Researcher: The target is the putative bacterial metallo-hydrolase YflN: MQRIIELTLQMPDGRKEVPIHPIVLQDDEYLTLVDCGFIGSLRLLEIELGKHGISIEQLTALVLTHHDHDHMGAAAALKRANPKIQIYSSLEESVYISAREKPLRLVQAEELQAQLPPQQQAFGRMFCDMLQRVEPVTVDAHLTDSQETGWCGGCQVLLSAGHTPGHISLYCKGLDAVIVGDAFALEHDTPVLANPQFTLDVEMAKRSMEKLLSLKARTYYCYHGGIYRP

The starting minibinder is: FWRELRRRGGTDPRAERELRRLMRLLRGGLKSPEEVLDELKDVMEEYDEIPAELVFEIAEAMQKKSKDDEFVMRAFWVVYEHFF

Predicted starting complex, target first:
């Protein structure tokens, strides 16, 4: 049986927070989590999975679309709770996910912090400190553009760069659905660039959004904003 | 670029006094970061004119004193949502 499950994670004390949506791809052989939430969110992820009868130990794979803190934040804790889980990302993202190279988002945040007016500098240091708390993980296997996987009856990996250099999405053709990641977000039922002020290559991100939308899939699962049905 | 800070105009001296008290209590170890965050939220709700710079300094100090990553995320978002 093949299905896509949208998870919803919220900060416990958020008053105006926008939820984030990791995805589970379920089939008879694999239980694949796509992104895993923010720093410290393993317990919330466990509770949300439990609503669907899924335990952490049942997950066979974790796919990280990119290295941002709200997508990989619980990855190291998840690996400790389930050491058998196989972690996947693109090769390009893996060097930042593993911190073999300094994460590009942290580099960007440090550059922005240096330019902040004095009254905002403490806030910039808070953001950089938060990003430094992201615990790196080893990526067990790499995914490449157009690669076919066995997940959910067959998902094709799509390079959807721009937000970060190695950002990937998944196209589950049999379910006519795209797991978007941050290739775009949904605001007021409209596809928009995810967090454009932090997007590392805006022109490439625009092309990636157009690439995904041109598939004319029935359903798009946006990490920020939820389900889009064109 | 960061989103522009939402402007509130001036600074209420009562808010400033309460925030300076919270900073002293945090630095002196008389209140935990969690207790300070709760009171900080109350101050931000009570007054229209809040000194953003002082709030940011308190939040940074709370983060430095905490080993709880969920708390660090929560403190960041409480401050971010209020000012941006």
């Amino acid at each position: 049986m093949q299905r896509i499950i949208e998870l919803t994670l919220q900060m416990p004390d958020g008053r105006k927070e926008v939820p984030i949506h990791p995805i589970v791809l379920q089939d008879d052989e694999y239980l694949t989590l796509v992104d895993c939430g923010f720093i410290g969110s393993l317990r919330l992820l466990e509770i949300e999975l439990g609503k669907h009868g899924i335990s952490i130990e049942q997950l066979t794979a974790l796919v990280l679309t990119h290295h941002d803190h709200d997508h990989m934040g619980a990855a190291a804790a998840l690996k400790r709770a389930n050491p058998k889980i196989q972690i996947y990302s693109s090769l390009e993202e893996s060097v930042y996910i593993s911190a073999r190279e300094k994460p590009l988002r942290l580099v960007q945040a440090e550059e922005l912090q240096a330019q902040l007016p004095p009254q905002q500098q403490a806030f910039g240091r808070m953001f950089c400190d938060m990003l430094q708390r992201v615990e790196p993980v080893t990526v067990d296997a790499h995914l490449t553009d157009s690669q076919e996987t066995g997940w959910c009856g067959g998902c094709q990996v799509l390079l959807s760069a721009g937000h970060t250099p190695g950002h990937i999405s998944l196209y589950c053709k049999g379910l006519d659905a795209v797991i978007v990641g941050d290739a775009f977000a949904l605001e007021h039922d409209t596809p928009v660039l995810a967090n454009p002020q932090f997007t590392l290559d805006v022109e490439m991100a625009k092309r990636s959004m157009e690439k995904l939308l041109s598939l004319k899939a029935r359903t798009y699962y946006c990490y920020h904003g939820g389900i889009y049905r064109p | 670029f960061w989103r522009e800070l939402r402007r509130r105009g001036g600074t209420d001296p009562r808010a400033e006094r309460e925030l300076r008290r919270l900073m002293r209590l945090l630095r002196g170890g008389l209140k935990s970061p969690e207790e300070v965050l709760d009171e900080l939220k109350d101050v931000m709700e009570e007054y229209d004119e809040i000194p953003a710079e002082l709030v940011f300094e308190i939040a940074e100090a709370m983060q430095k004193k905490s080993k709880d990553d969920e708390f660090v995320m929560r403190a960041f978002w409480v401050v971010y949502e209020h000012f941006f």

Modeller: All structures and binding effects here are computed predictions, not measurements.

Researcher: Tell me whether Trp77Phe in the binder affects binding.

Modeller: It seems to: predicted binding improves, making this the running best. In the binder's fourth helix, tryptophan only grazes target Met11, whereas phenylalanine rests against it, perhaps because the smaller ring fits better. Binder Glu70 also gains a salt bridge to target Arg43.

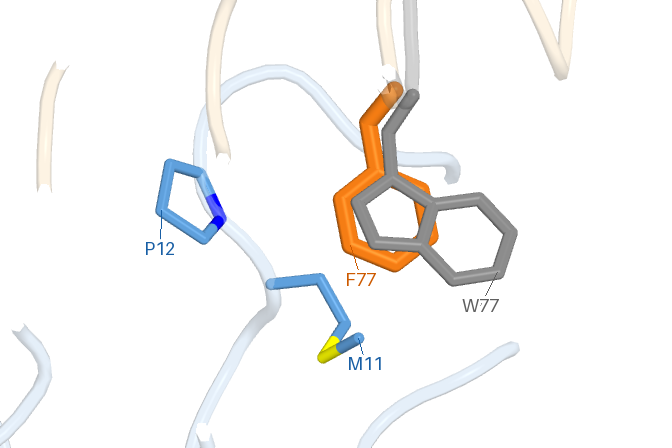
Trp77Phe beside target Met11 and Pro12, with the old side chain gray, the new one orange and target residues blue. Dashes in these pictures mark polar contacts in a single prediction; the text counts only contacts that most of the models share.

Researcher: How does Ala59Val+Gln63Trp+Phe76Ala affect recognition of the target?

Modeller: Predicted recognition suffers badly, with no reliable pose emerging. Beforehand, all three binder residues touch target Met126, and Phe76 also meets target Phe123, Phe127 and Met130. Losing that ring or crowding the helix could be responsible, but this candidate cannot separate the mutations.

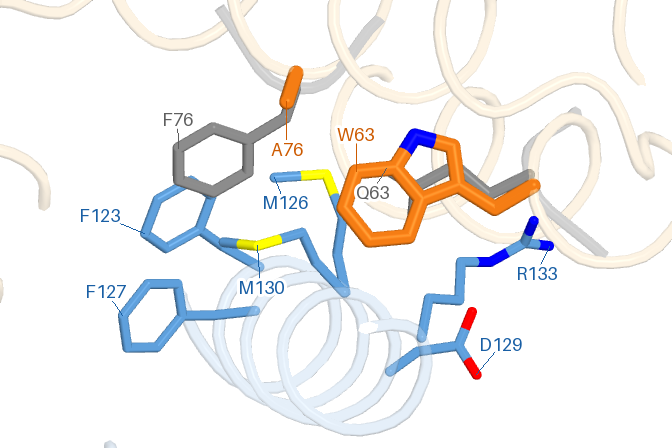
Gln63Trp and Phe76Ala with target Phe123, Met126, Phe127 and Arg133.

Researcher: Is Phe76Val alone a gain-of-affinity mutation?

Modeller: No, predicted affinity falls sharply. Valine keeps the target's Met126 and Met130 but cannot reach Phe123 or Phe127. This hydrophobic face of a target helix apparently needs a large ring, which would fit the alanine result too.

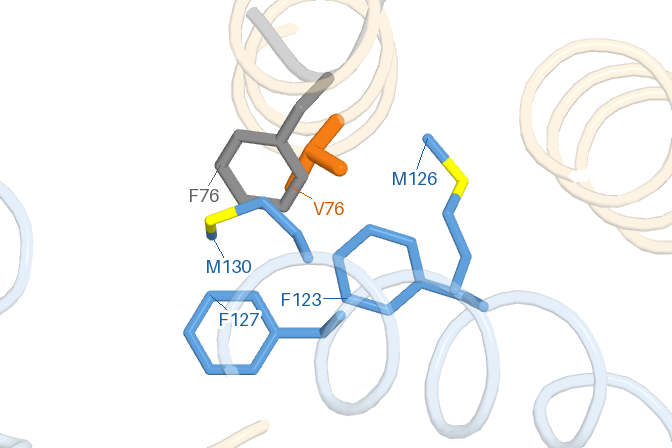
Phe76Val with target Phe123, Met126, Phe127 and Met130.

Researcher: Say we put Val72Trp into the binder. Gain, loss or no real change?

Modeller: A large predicted loss. Valine, on the fourth helix, sits against target Arg133. Tryptophan adds target Asp129 and Met130, but the binder's third helix loses contacts with target Gln120, Arg125 and Arg133. The bulky ring probably wedges that helix away.

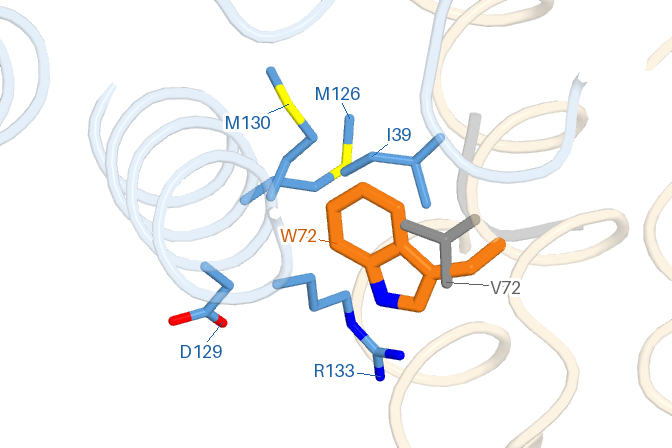
Val72Trp with target Asp129, Met130 and Arg133.

Researcher: Does Glu70Lys lose or gain affinity relative to the running best?

Modeller: It loses a great deal of predicted affinity. Glutamate touches target Gly40 and pairs with target Arg43; lysine lies against target Phe38 instead. Two binder salt bridges to target Asp13 also vanish. Reversing the charge near an arginine plausibly unsettles this region.

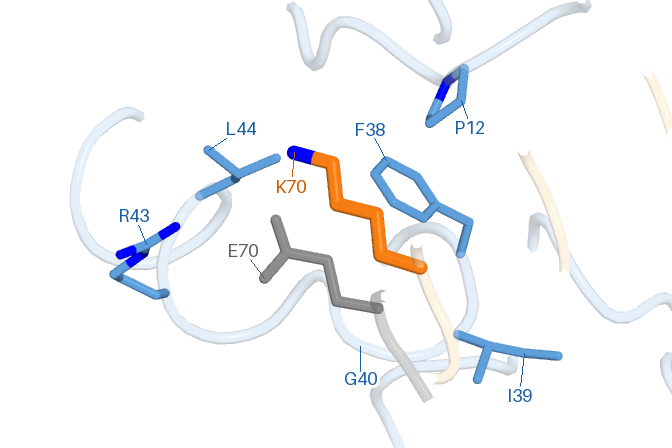
Glu70Lys with target Phe38, Gly40 and Arg43.

Researcher: Any binding penalty from Arg74Glu?

Modeller: Yes, a predicted penalty. Arginine lies along the target loop at Pro12 and Asp13, forming a salt bridge with the latter. Glutamate puts like charges together, which probably repel, and binder Glu70 loses its bridge as well.

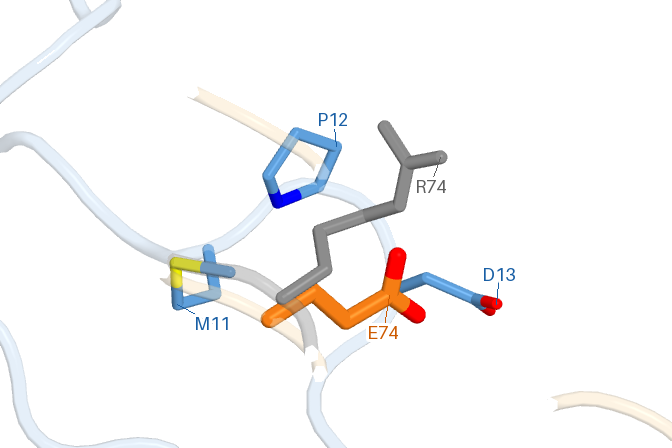
Arg74Glu with target Pro12 and Asp13.

Researcher: Tell me whether Phe1Thr affects binding.

Modeller: It doesn't appear to in the predictions, so Trp77Phe remains the only mutation kept. The terminal phenylalanine meets target Phe123, Phe127 and Phe198, while threonine merely brushes target Gln197. The contacts don't explain why losing that packing costs so little.

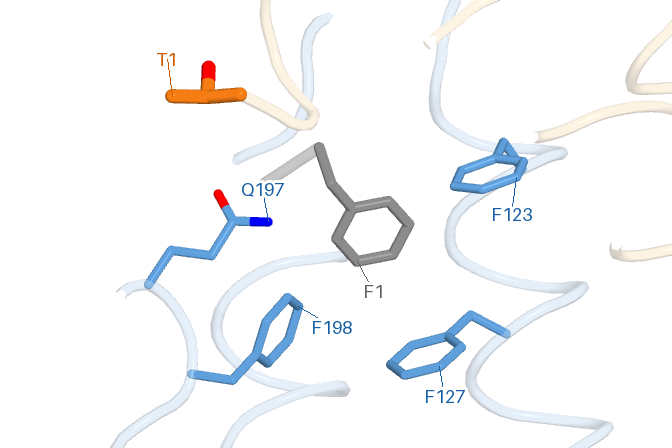
Phe1Thr with target Phe123, Phe127, Gln197 and Phe198.

Researcher: What does Glu57Ile do to recognition?

Modeller: Predicted recognition looks essentially the same, and the mutation is left out. Both side chains only skim target Ala122 from the binder's third helix, so extra hydrophobicity presumably has little to bury itself against.

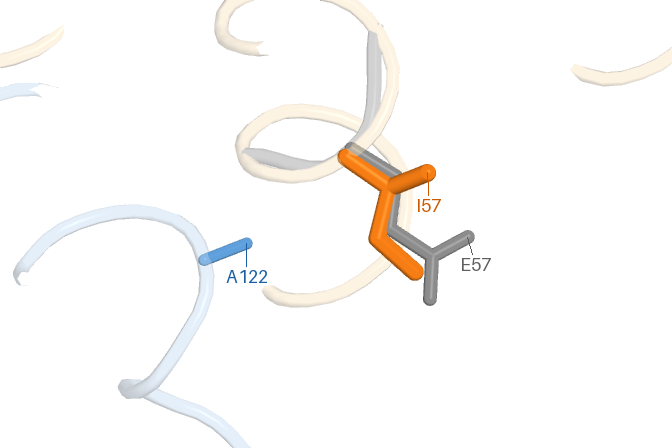
Glu57Ile beside target Ala122.

Researcher: Is Gln63Val a gain-of-affinity mutation?

Modeller: Yes, predicted affinity improves, and it joins Trp77Phe in the running best. Valine keeps glutamine's contact with target Met126 and the backbone hydrogen bond to target Arg133, and adds packing on target Asp129. A compact side chain may sit more snugly against this helix.

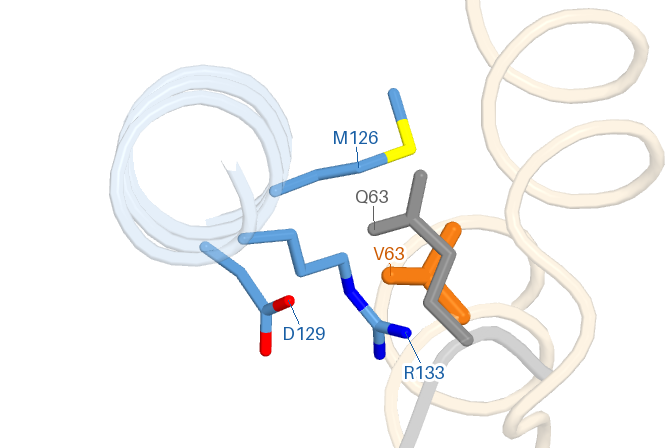
Gln63Val with target Met126, Asp129 and Arg133.

Researcher: Say we introduce Phe1Val+Arg3Asn+Asp69Gln. Gain, loss or no real change?

Modeller: A predicted loss. Binder Val1 trades target Phe127 for Leu112 and Gln197, and binder Asn3 gives up a faint touch on Gln197. Binder Gln69 still meets target Ile39 and Arg133, but lacks aspartate's salt bridge to that arginine. The missing charge is a plausible cause, though no candidate isolates it.

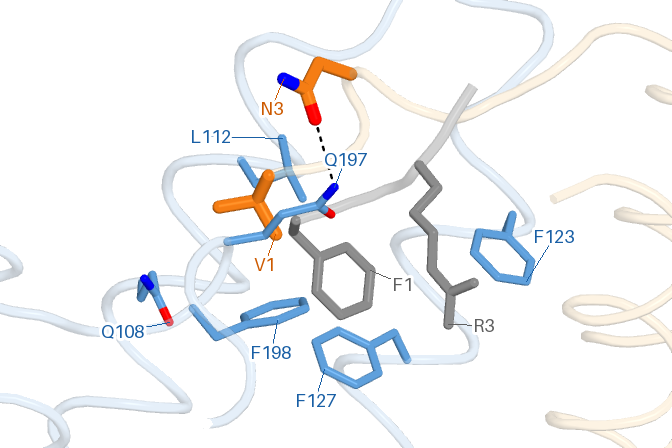
Phe1Val and Arg3Asn with target Leu112, Phe127, Gln197 and Phe198.

Researcher: Does Phe1Met+Glu60Tyr+Tyr80Lys lose or gain affinity against the running best?

Modeller: It gains predicted affinity, and all three carry forward. Binder Met1 leaves target Phe127 for Leu112 and Gln197, keeping Phe198. Binder Tyr60 exchanges a salt bridge with target Arg125 for packing across Arg125 and Met126. Binder Lys80 touches target Phe123, as tyrosine does. Binder Trp2 and Arg3 also gain backbone hydrogen bonds to target Gln120. A better-seated terminus may help, but no single mutation can take the credit.

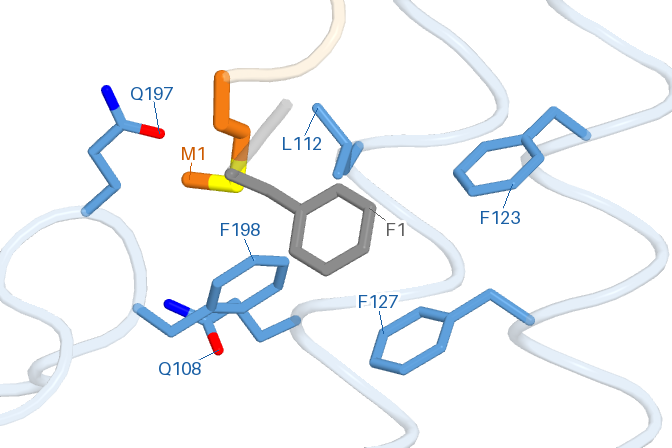
Phe1Met with target Leu112, Phe127, Gln197 and Phe198.

Researcher: Any binding penalty from Arg3Lys?

Modeller: None predicted, and no bonus either, so arginine stays. Lysine retains the backbone bond to target Gln120, hydrogen-bonds to target Gln115 and touches target Pro117. Binder Trp2 loses its own bond to Gln120, possibly cancelling those gains.

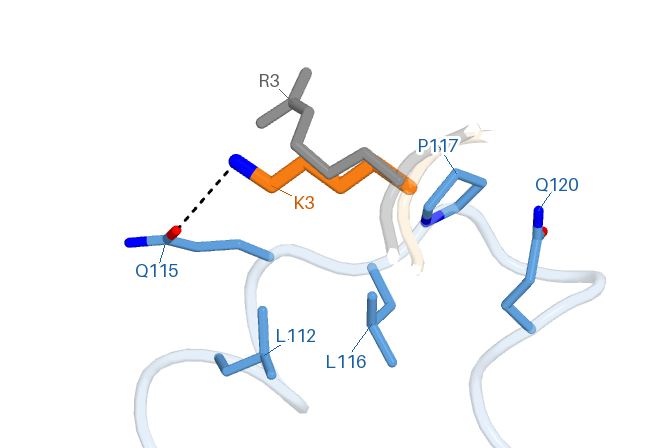
Arg3Lys with target Gln115, Pro117 and Gln120.

Researcher: Tell me whether Trp2Phe+Asp42Glu+Val63Thr affects binding.

Modeller: Predicted binding hardly moves, and none is kept. Binder Phe2 still meets target Leu112, Phe123, Phe127 and Phe198, adding Leu116 but losing the bond to Gln120. Binder position 42 has no lasting target contact either way, and Thr63 preserves valine's contacts. These conservative swaps seem tolerated together.

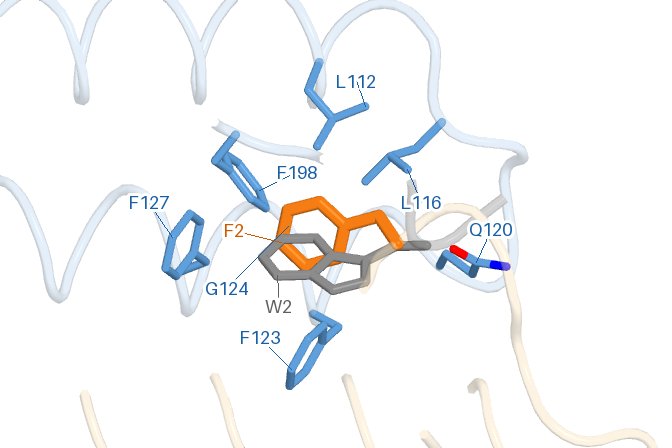
Trp2Phe with target Leu112, Leu116, Phe123, Phe127 and Phe198.

Researcher: How does Arg74Phe affect recognition?

Modeller: Predicted recognition suffers. Arginine now rests on target Asp13 without a salt bridge; phenylalanine keeps that contact and adds target Met11, while binder Arg3 loses its bond to target Gln120. Taken with the glutamate result, this suggests the acidic loop prefers a positive neighbour.

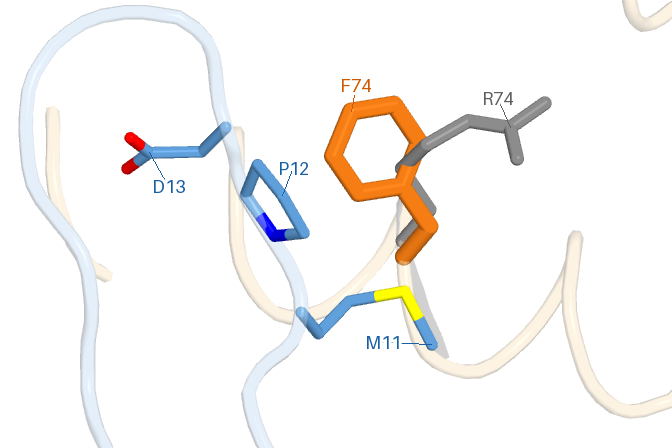
Arg74Phe with target Met11 and Asp13.

Researcher: Is Lys41Ile a gain-of-affinity mutation?

Modeller: No, predicted affinity is about unchanged, so lysine stays. From the binder's second helix it now only grazes target Asp13, and isoleucine makes no consistent contact, so there is probably little to lose.

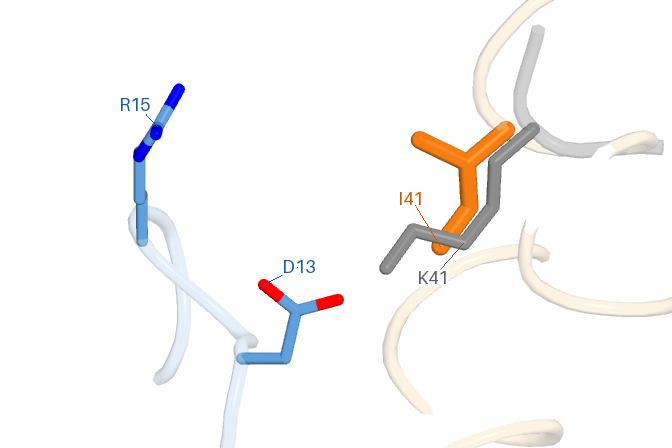
Lys41Ile near target Asp13 and Arg15.

Researcher: Which design is best overall?

Modeller: The one carrying Phe1Met+Glu60Tyr+Gln63Val+Trp77Phe+Tyr80Lys, predicted to bind far better than the start, with a confidently modelled interface. Its sequence is: MWRELRRRGGTDPRAERELRRLMRLLRGGLKSPEEVLDELKDVMEEYDEIPAELVFEIAYAMVKKSKDDEFVMRAFFVVKEHFF

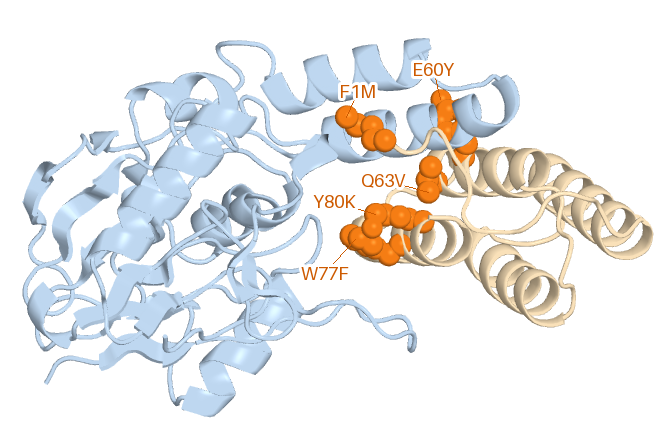
The final complex, with the target pale blue, the binder pale orange and side chains that differ from the start as orange spheres.

Researcher: What does this target want from a binder?

Modeller: The predictions favor hydrophobic coverage of target Phe123, Met126, Phe127 and Met130, with a large ring at binder position 76 and compact side chains at 63 and 72. Binder Phe56 and Tyr60 line the same helix, and an aromatic at position 2 reaches target Leu112 and Phe198. Against target Met11, binder Met73 supplies packing, and phenylalanine suits position 77 better than tryptophan.

Around that core, they favor arginine at binder position 74 beside target Asp13, glutamate at 70 near target Arg43 and, less certainly, aspartate at 69 facing target Arg133. Binder positions 1, 3, 41 and 57 tolerate the single swaps tried. The changes to avoid are shrinking Phe76, putting bulk at 72, reversing the charge at 70, and making 74 acidic or aromatic.